# Reading an antibody interface, side chain by side chain

The starting design is an antibody Fv that sits against a patch of helices and loops on a core-binding (CB) domain-containing protein from Marinobacter.

Target: MSKSPFLQSVRTEIRTKQYSYRTEKTYLYWVRQFILFNDKKHPEVMGNREIERFLNHLAVNRGVSPATQNQALCAIIFLYKNVLKREIENLHYKMSKTPRRILFATLLPPSY

Starting design: VH: QVQLVQSGAEVKKPGASVKVSCKASGYTFTKNQMNWVRQAPGQGLEWMGEIGLRTGKTYYDEKFQGRVTMTRDTSISTAYMELSRLRSDDTAVYYCARLSIEYKSSFDYWGQGTTVTVSS VL: DIQMTQSPSFLSASVGDRVTITCRASQSVSKGLAWYQQKPEKAPKRLIYKASTLSSGVPSRFSGSGSGTEFTLTISSLQPEDFATYYCQQNYYDPHTFGQGTKLEIK

Predicted structure:
Amino acid sequence: MSKSPFLQSVRTEIRTKQYSYRTEKTYLYWVRQFILFNDKKHPEVMGNREIERFLNHLAVNRGVSPATQNQALCAIIFLYKNVLKREIENLHYKMSKTPRRILFATLLPPSY
Amino acid sequence: QVQLVQSGAEVKKPGASVKVSCKASGYTFTKNQMNWVRQAPGQGLEWMGEIGLRTGKTYYDEKFQGRVTMTRDTSISTAYMELSRLRSDDTAVYYCARLSIEYKSSFDYWGQGTTVTVSS
Amino acid sequence: DIQMTQSPSFLSASVGDRVTITCRASQSVSKGLAWYQQKPEKAPKRLIYKASTLSSGVPSRFSGSGSGTEFTLTISSLQPEDFATYYCQQNYYDPHTFGQGTKLEIK
């Protein structure tokens, strides 16, 4: 996975934004988990269904904290907006502990 | 040539189970996800669920949750759908359909359908 | 679930006519829409995907348009072999949902 040309392009974009090493590791982790969860489909061919399934899985099946789910969401938004140059609109998914609909909005950027 | 060949027609009594097979050829089986869609006589198309053929992960429509089980055997390129506790309103043609590999993917190839009749 | 409503439910037209079938989604599905043709006793066949992309081997008289909540399938010059039921399907959200179908009869 880390030798994937695509994952290398994600790493390059993270470094172009001058994000911290912790943010780089976290984003690559979530991008990798997202891809593996979806049968190794390339993110270019994935969309709302795949993103929502993954976020729901984190909340319902893995029981992650709201902070952890938000971390995964930030990584996925970065992936689509900055690497794939595609906006993600109107995600419908279950929030950890308190289900909510999240509009497309700028989440807090990772630390620089 | 992509081809999906389903098992033959079934006649079942209420309360029984049915297992429909879908054998794929002409492509790398685990590359695509497989979906199941049914059609009651004279009615429209109804999505039942999806299985990721590499991982075995399943996603079921709520109305079938608890009664449907989708599986696969990658060694023989075959997907399965099992529906339990059959009712007369489960009488339908059951289709397997391959999910295309593209953004906003759809069902690019369909099996020929398997007629399941549930009668007392 | 996203409701997909087709209109009309039944359509009668003559060979050579331009035919338009409409599909409405209860909320935006962007361009995540496909059209299928189903002839009696046959499996559905994909005609259009991503709202407007023609599937391989489908005659050019078929076309699709729309985005968001409103979509159309157009047959520019109806042929006798186009007698079938047509379904739209959204694939932007789970679960996948189909329109109720449009039965096209040739006069």

Binder residues are labeled HC (heavy chain) or LC (light chain) and numbered sequentially along each chain, not by an antibody scheme. Every structure and change in binding here is computed, not measured.

HC E50 and LC D94 form salt bridges with the target's helical arginines, R49 and R53. The second HC binding loop lies against target F37, D39 and K40, the third meets V45, M46 and R86, and the third LC loop reaches N48, E52 and H92. Each trial alters the working design, meaning the best one so far.

## Trial 1: HC position 57

The substitution is K to V at HC position 57, where lysine rests against target F37. Predicted affinity falls far below that of the working design, and no reliable pose emerges. Short, branched valine may be unable to reach the ring as lysine does.

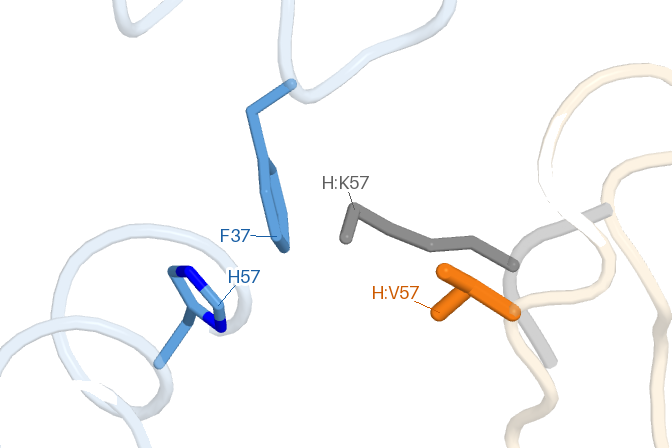
K to V at HC position 57 near target F37 and H57, with the old side chain gray, the new one orange and target residues blue. Throughout, dashed lines are the polar contacts of just the one model drawn; the text follows the consensus of the predictions, so the two can differ.

## Trial 2: HC position 54 and LC position 94

R to Q at HC position 54 comes with D to L at LC position 94. The arginine touches target D39 and the similarly charged K40, while the aspartate pairs with target R49 and R53. The variant is expected to grip far more loosely, and its placement is uncertain. Lost salt bridges are a plausible cause, though neither substitution is isolated.

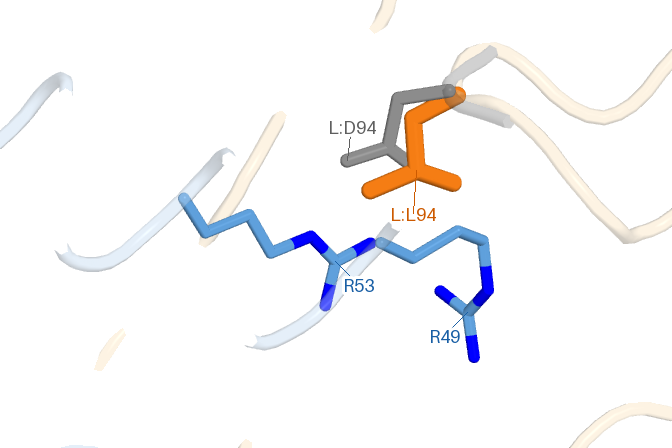
D to L at LC position 94, overlaid on the earlier pose beside target R49 and R53.

## Trial 3: HC position 99 and LC position 94

L to Y at HC position 99 accompanies D to L at LC position 94. The old leucine grazes target K41 and R49, and the aspartate bridges R49 and R53. Predicted binding trails the working design badly, with no dependable pose. Losing the aspartate is the common thread with trial 2, but tyrosine's bulk could also contribute.

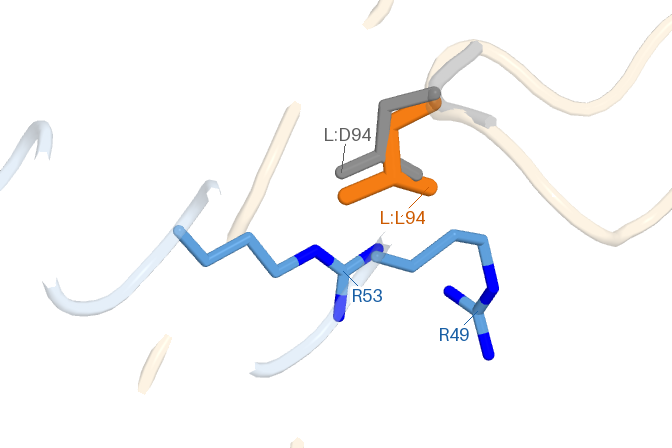
D to L at LC position 94, with this variant placed on the earlier pose by target R49 and R53.

## Trial 4: HC position 102

E to G at HC position 102 removes a side chain that only brushes target V45. The variant shows sharply reduced binding in the prediction and cannot be placed reliably. So faint a contact does not explain this, though glycine may make the loop too flexible.

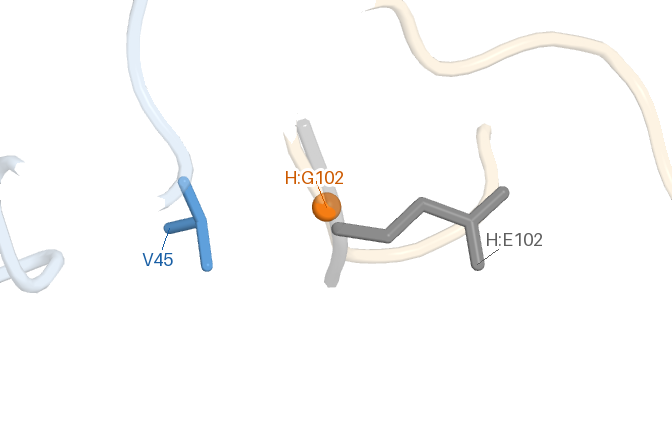
E to G at HC position 102, near target V45.

## Trial 5: HC position 33

Q to Y at HC position 33 replaces a glutamine that hydrogen bonds to target K41. The modeled complex is stabilized, and the substitution joins the working design. Tyrosine lies against target D39 and hydrogen bonds to it, while HC R54 no longer holds its charge close to target K40. The broad ring probably fills this space better, and reduced repulsion may help.

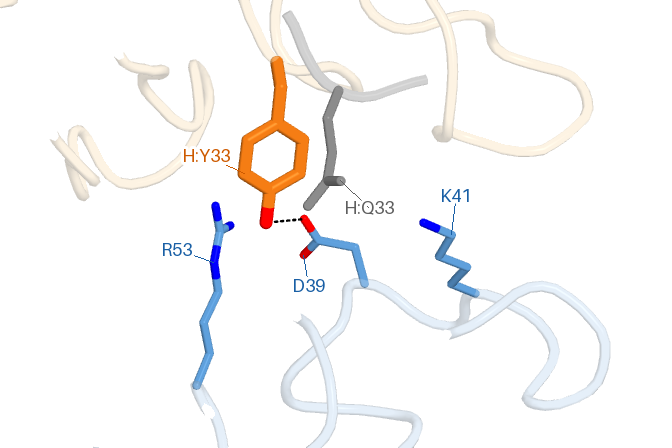
Q to Y at HC position 33, among target D39, K41 and R53.

## Trial 6: LC position 94

D to E at LC position 94 lengthens the acid paired with target R49 and R53. By the model's account, this probably lowers affinity greatly, and no convincing pose remains. Since the charge is unchanged, the site seems to depend on exactly where the carboxylate sits.

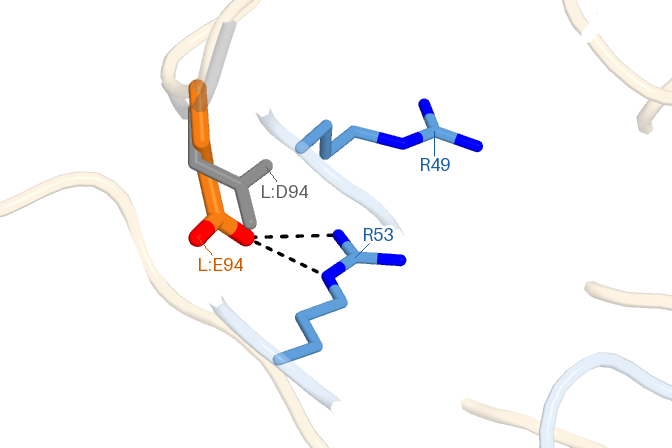
D to E at LC position 94, beside target R49 and R53.

## Trial 7: LC positions 94 and 96

This trial combines D to S at LC position 94 with H to L at LC position 96. The aspartate bridges target R49 and R53, and the histidine touches and hydrogen bonds to R49. Computed affinity drops steeply, leaving the pose unresolved. Target R49 may be left short of polar partners, but this trial alone cannot divide the blame.

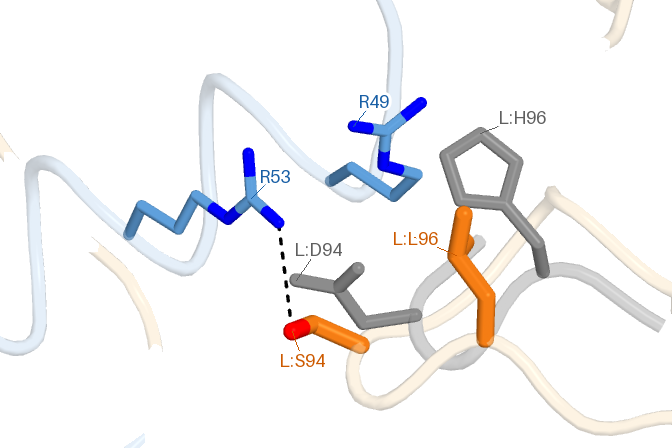
D to S at LC position 94 and H to L at LC position 96, with target R49 and R53.

## Trial 8: HC position 50

E to D at HC position 50 shortens the other acid paired with target R49 and R53. The binder is predicted to hold on much more loosely, without a trustworthy pose. Aspartate keeps the charge but probably lacks the reach for those salt bridges.

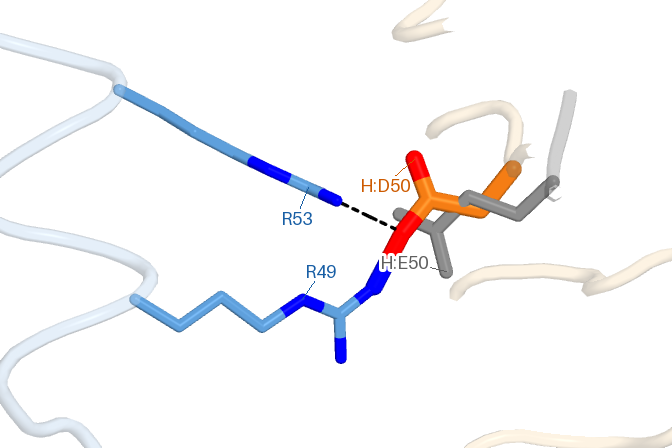
E to D at HC position 50, beside target R49 and R53.

## Trial 9: HC position 59

Y to Q at HC position 59 replaces a ring lying against target R53. Modeled binding falls far behind the working design, and the new contacts are uncertain. An aromatic face makes a good shelf for arginine, which a flexible amide probably cannot supply.

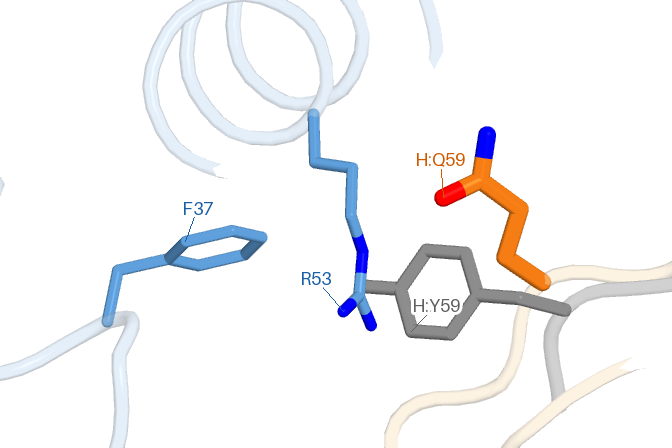
Y to Q at HC position 59, near target F37 and R53.

## Trial 10: LC position 94

D to T at LC position 94 puts a small, neutral residue in place of the acid bridging target R49 and R53. The variant shows much weaker predicted binding and no settled pose. Threonine can hydrogen bond but cannot form a salt bridge. Together with trial 6, this suggests that both charge and length matter.

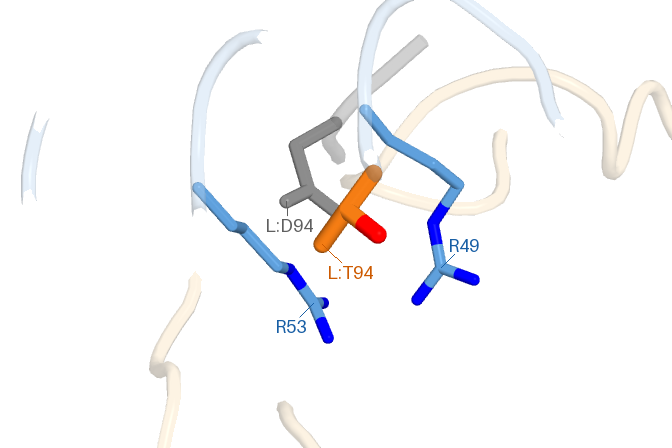
D to T at LC position 94, overlaid on the earlier pose with target R49 and R53.

## Trial 11: HC position 59 and LC position 96

Y to E at HC position 59 is paired with H to D at LC position 96. The tyrosine leans on target R53, and the histidine hydrogen bonds to target R49. In the model, the complex is severely destabilized and has no clear arrangement. Extra acids near the arginines apparently cannot make up for the lost packing, though either substitution could be responsible.

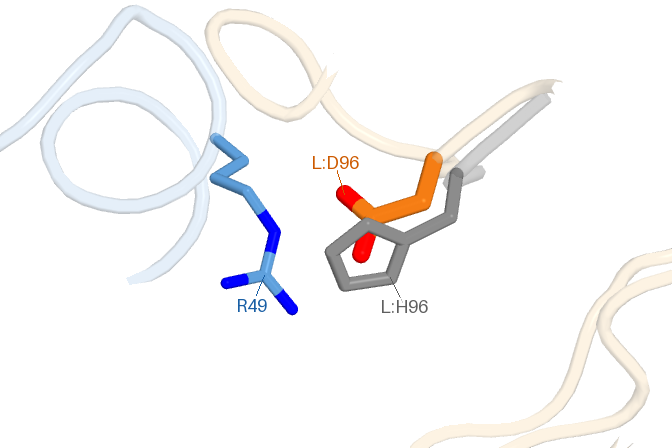
H to D at LC position 96, superimposed on the earlier pose beside target R49.

## Trial 12: HC position 101 and LC position 92

I to N at HC position 101 comes with Y to Q at LC position 92. In the working design, the isoleucine has no lasting target contact. The tyrosine lies against target G47 and N48, hydrogen bonds to N48, and makes backbone bonds with N48 and R49. According to the model, the pair probably boosts affinity greatly, and both are carried forward.

LC Q92 keeps touching target N48 and hydrogen bonds to both N48 and E89, while HC N101 just skims target V45. Elsewhere, HC L53 regains a backbone hydrogen bond to target D39, and LC S30 meets target E89. Glutamine may suit this polar patch, and asparagine may suit a loosely packed position, but their contributions cannot be separated.

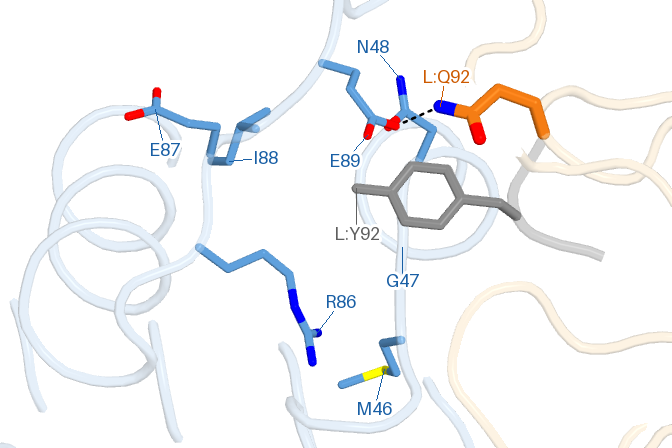
Y to Q at LC position 92, with target residues including G47, N48 and E89.

## Trial 13: HC positions 56 and 103

The substitutions are G to V at HC position 56 and Y to T at HC position 103. The glycine makes no persistent contact, while the tyrosine rests on target M46 and R86. Predicted binding trails that of the working design.

HC V56 finds no steady partner, and HC T103 trades the ring's packing for a hydrogen bond to the backbone of target E44. HC L53 and R54 also lose backbone bonds to target D39. The missing ring, a loop distorted by valine, or both could be responsible.

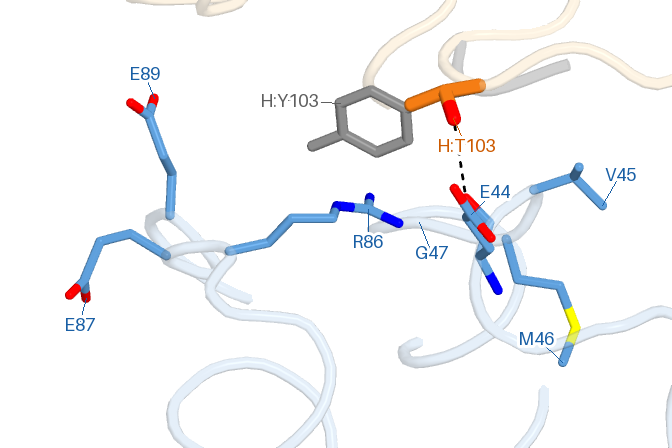
Y to T at HC position 103, with target residues including E44, M46 and R86.

## Trial 14: LC position 96

H to L at LC position 96 is now made alone, replacing the histidine that touches and hydrogen bonds to target R49. The variant shows improved predicted binding and becomes the working design.

Leucine still presses against target R49 without the hydrogen bond, and LC S30 stops packing against target E89. With acids already engaging the arginine's charge, a nonpolar neighbor may fit better. This points to the serine as the likelier problem in trial 7, although the surrounding design has since changed.

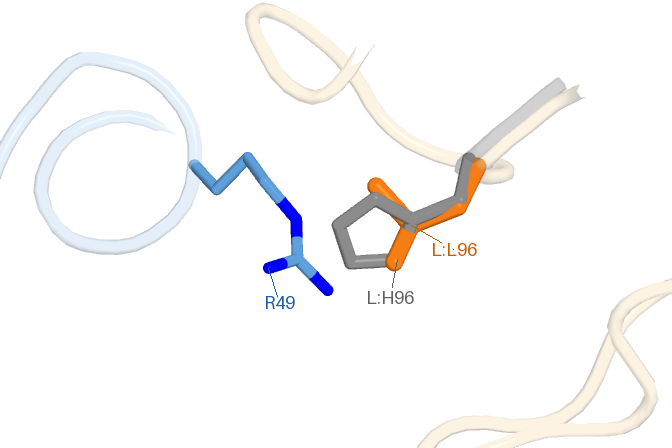
H to L at LC position 96, beside target R49.

## Trial 15: HC position 54

R to Y at HC position 54 replaces an arginine that touches and hydrogen bonds to target D39. The modeled complex is about as stable as before, so arginine stays. Tyrosine keeps the backbone bond to target D39 and adds packing and a hydrogen bond with K40, while HC Y33 regains its bond to D39. These gains may simply offset the arginine's lost bond to the target backbone.

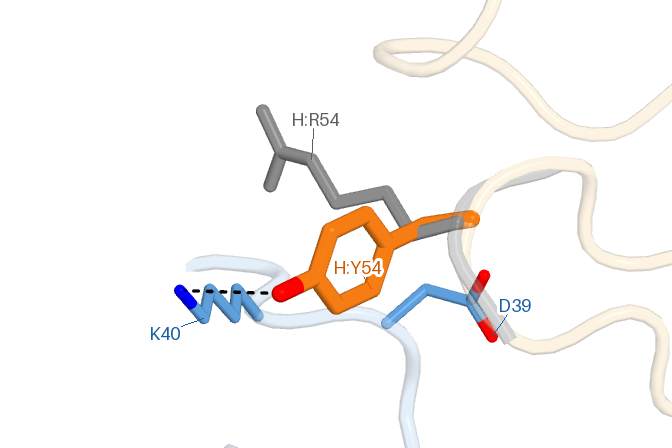
R to Y at HC position 54, near target D39 and K40.

## Trial 16: HC position 50

E to W at HC position 50 exchanges an acid bridging target R49 and R53 for a large aromatic group. The model suggests a steep loss of affinity and offers no credible pose. Tryptophan cannot form salt bridges and may crowd the site. As in trial 8, a carboxylate at glutamate's reach seems necessary.

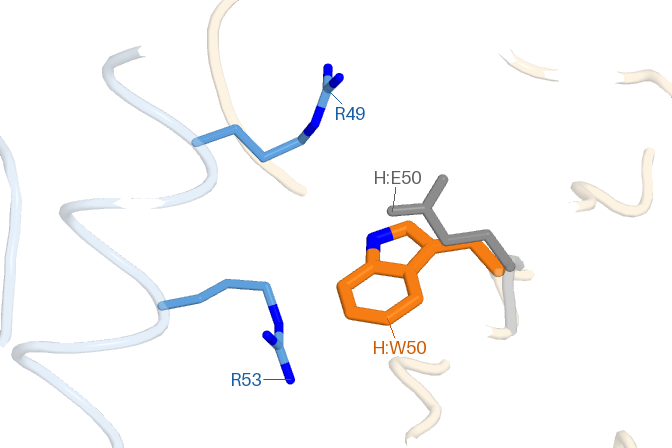
E to W at HC position 50, beside target R49 and R53.

## Trial 17: HC position 33

Y to F at HC position 33 removes the hydroxyl from a ring that now rests on target D39 and K41. Predicted affinity roughly matches the working design, which keeps tyrosine. Phenylalanine makes the same contacts, suggesting that the ring matters more than the hydrogen bond seen in trial 5.

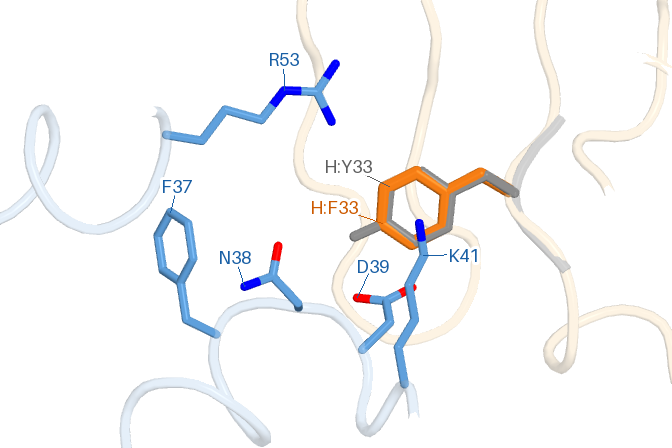
Y to F at HC position 33, among target F37, N38, D39, K41 and R53.

## The best design and what this target favors

The best design comes from trial 14 and is predicted to bind far better than the start. It carries Q to Y at HC position 33, I to N at HC position 101, Y to Q at LC position 92 and H to L at LC position 96.

Final design: VH: QVQLVQSGAEVKKPGASVKVSCKASGYTFTKNYMNWVRQAPGQGLEWMGEIGLRTGKTYYDEKFQGRVTMTRDTSISTAYMELSRLRSDDTAVYYCARLSNEYKSSFDYWGQGTTVTVSS VL: DIQMTQSPSFLSASVGDRVTITCRASQSVSKGLAWYQQKPEKAPKRLIYKASTLSSGVPSRFSGSGSGTEFTLTISSLQPEDFATYYCQQNQYDPLTFGQGTKLEIK

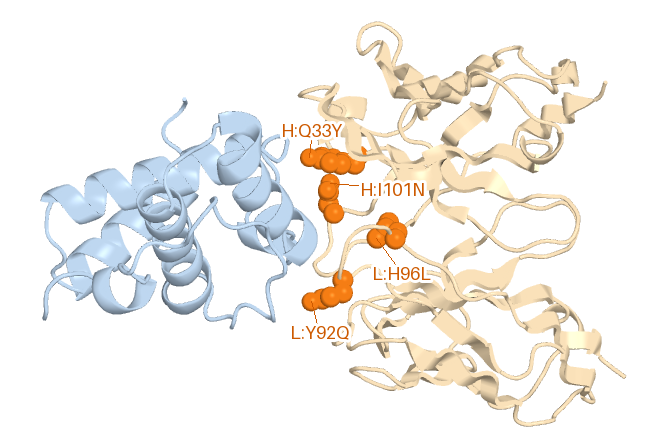
The final complex, with the target pale blue, the binder pale orange and side chains that differ from the start as orange spheres.

Above all, the predictions favor precisely placed acids facing target R49 and R53: glutamate at HC position 50 and aspartate at LC position 94. Around those salt bridges they favor packing, with HC Y59 against target R53 and LC L96 against target R49.

Near target D39, they favor an aromatic ring at HC position 33 and a loop that offers backbone hydrogen bonds from HC positions 53 to 55, with either arginine or tyrosine at 54. Near target N48 and E89, they favor polar LC Q92, tested only together with HC N101. The long HC K57 against target F37 looks worth keeping, as does, less certainly, the HC Y103 ring against target M46 and R86.

The predictions argue against resizing or neutralizing either key acid, replacing the packing residues around the arginines with more acids, or putting glycine at HC position 102. On this surface, a complementary charge appears to help only when the side chain also has the shape and reach to deliver it.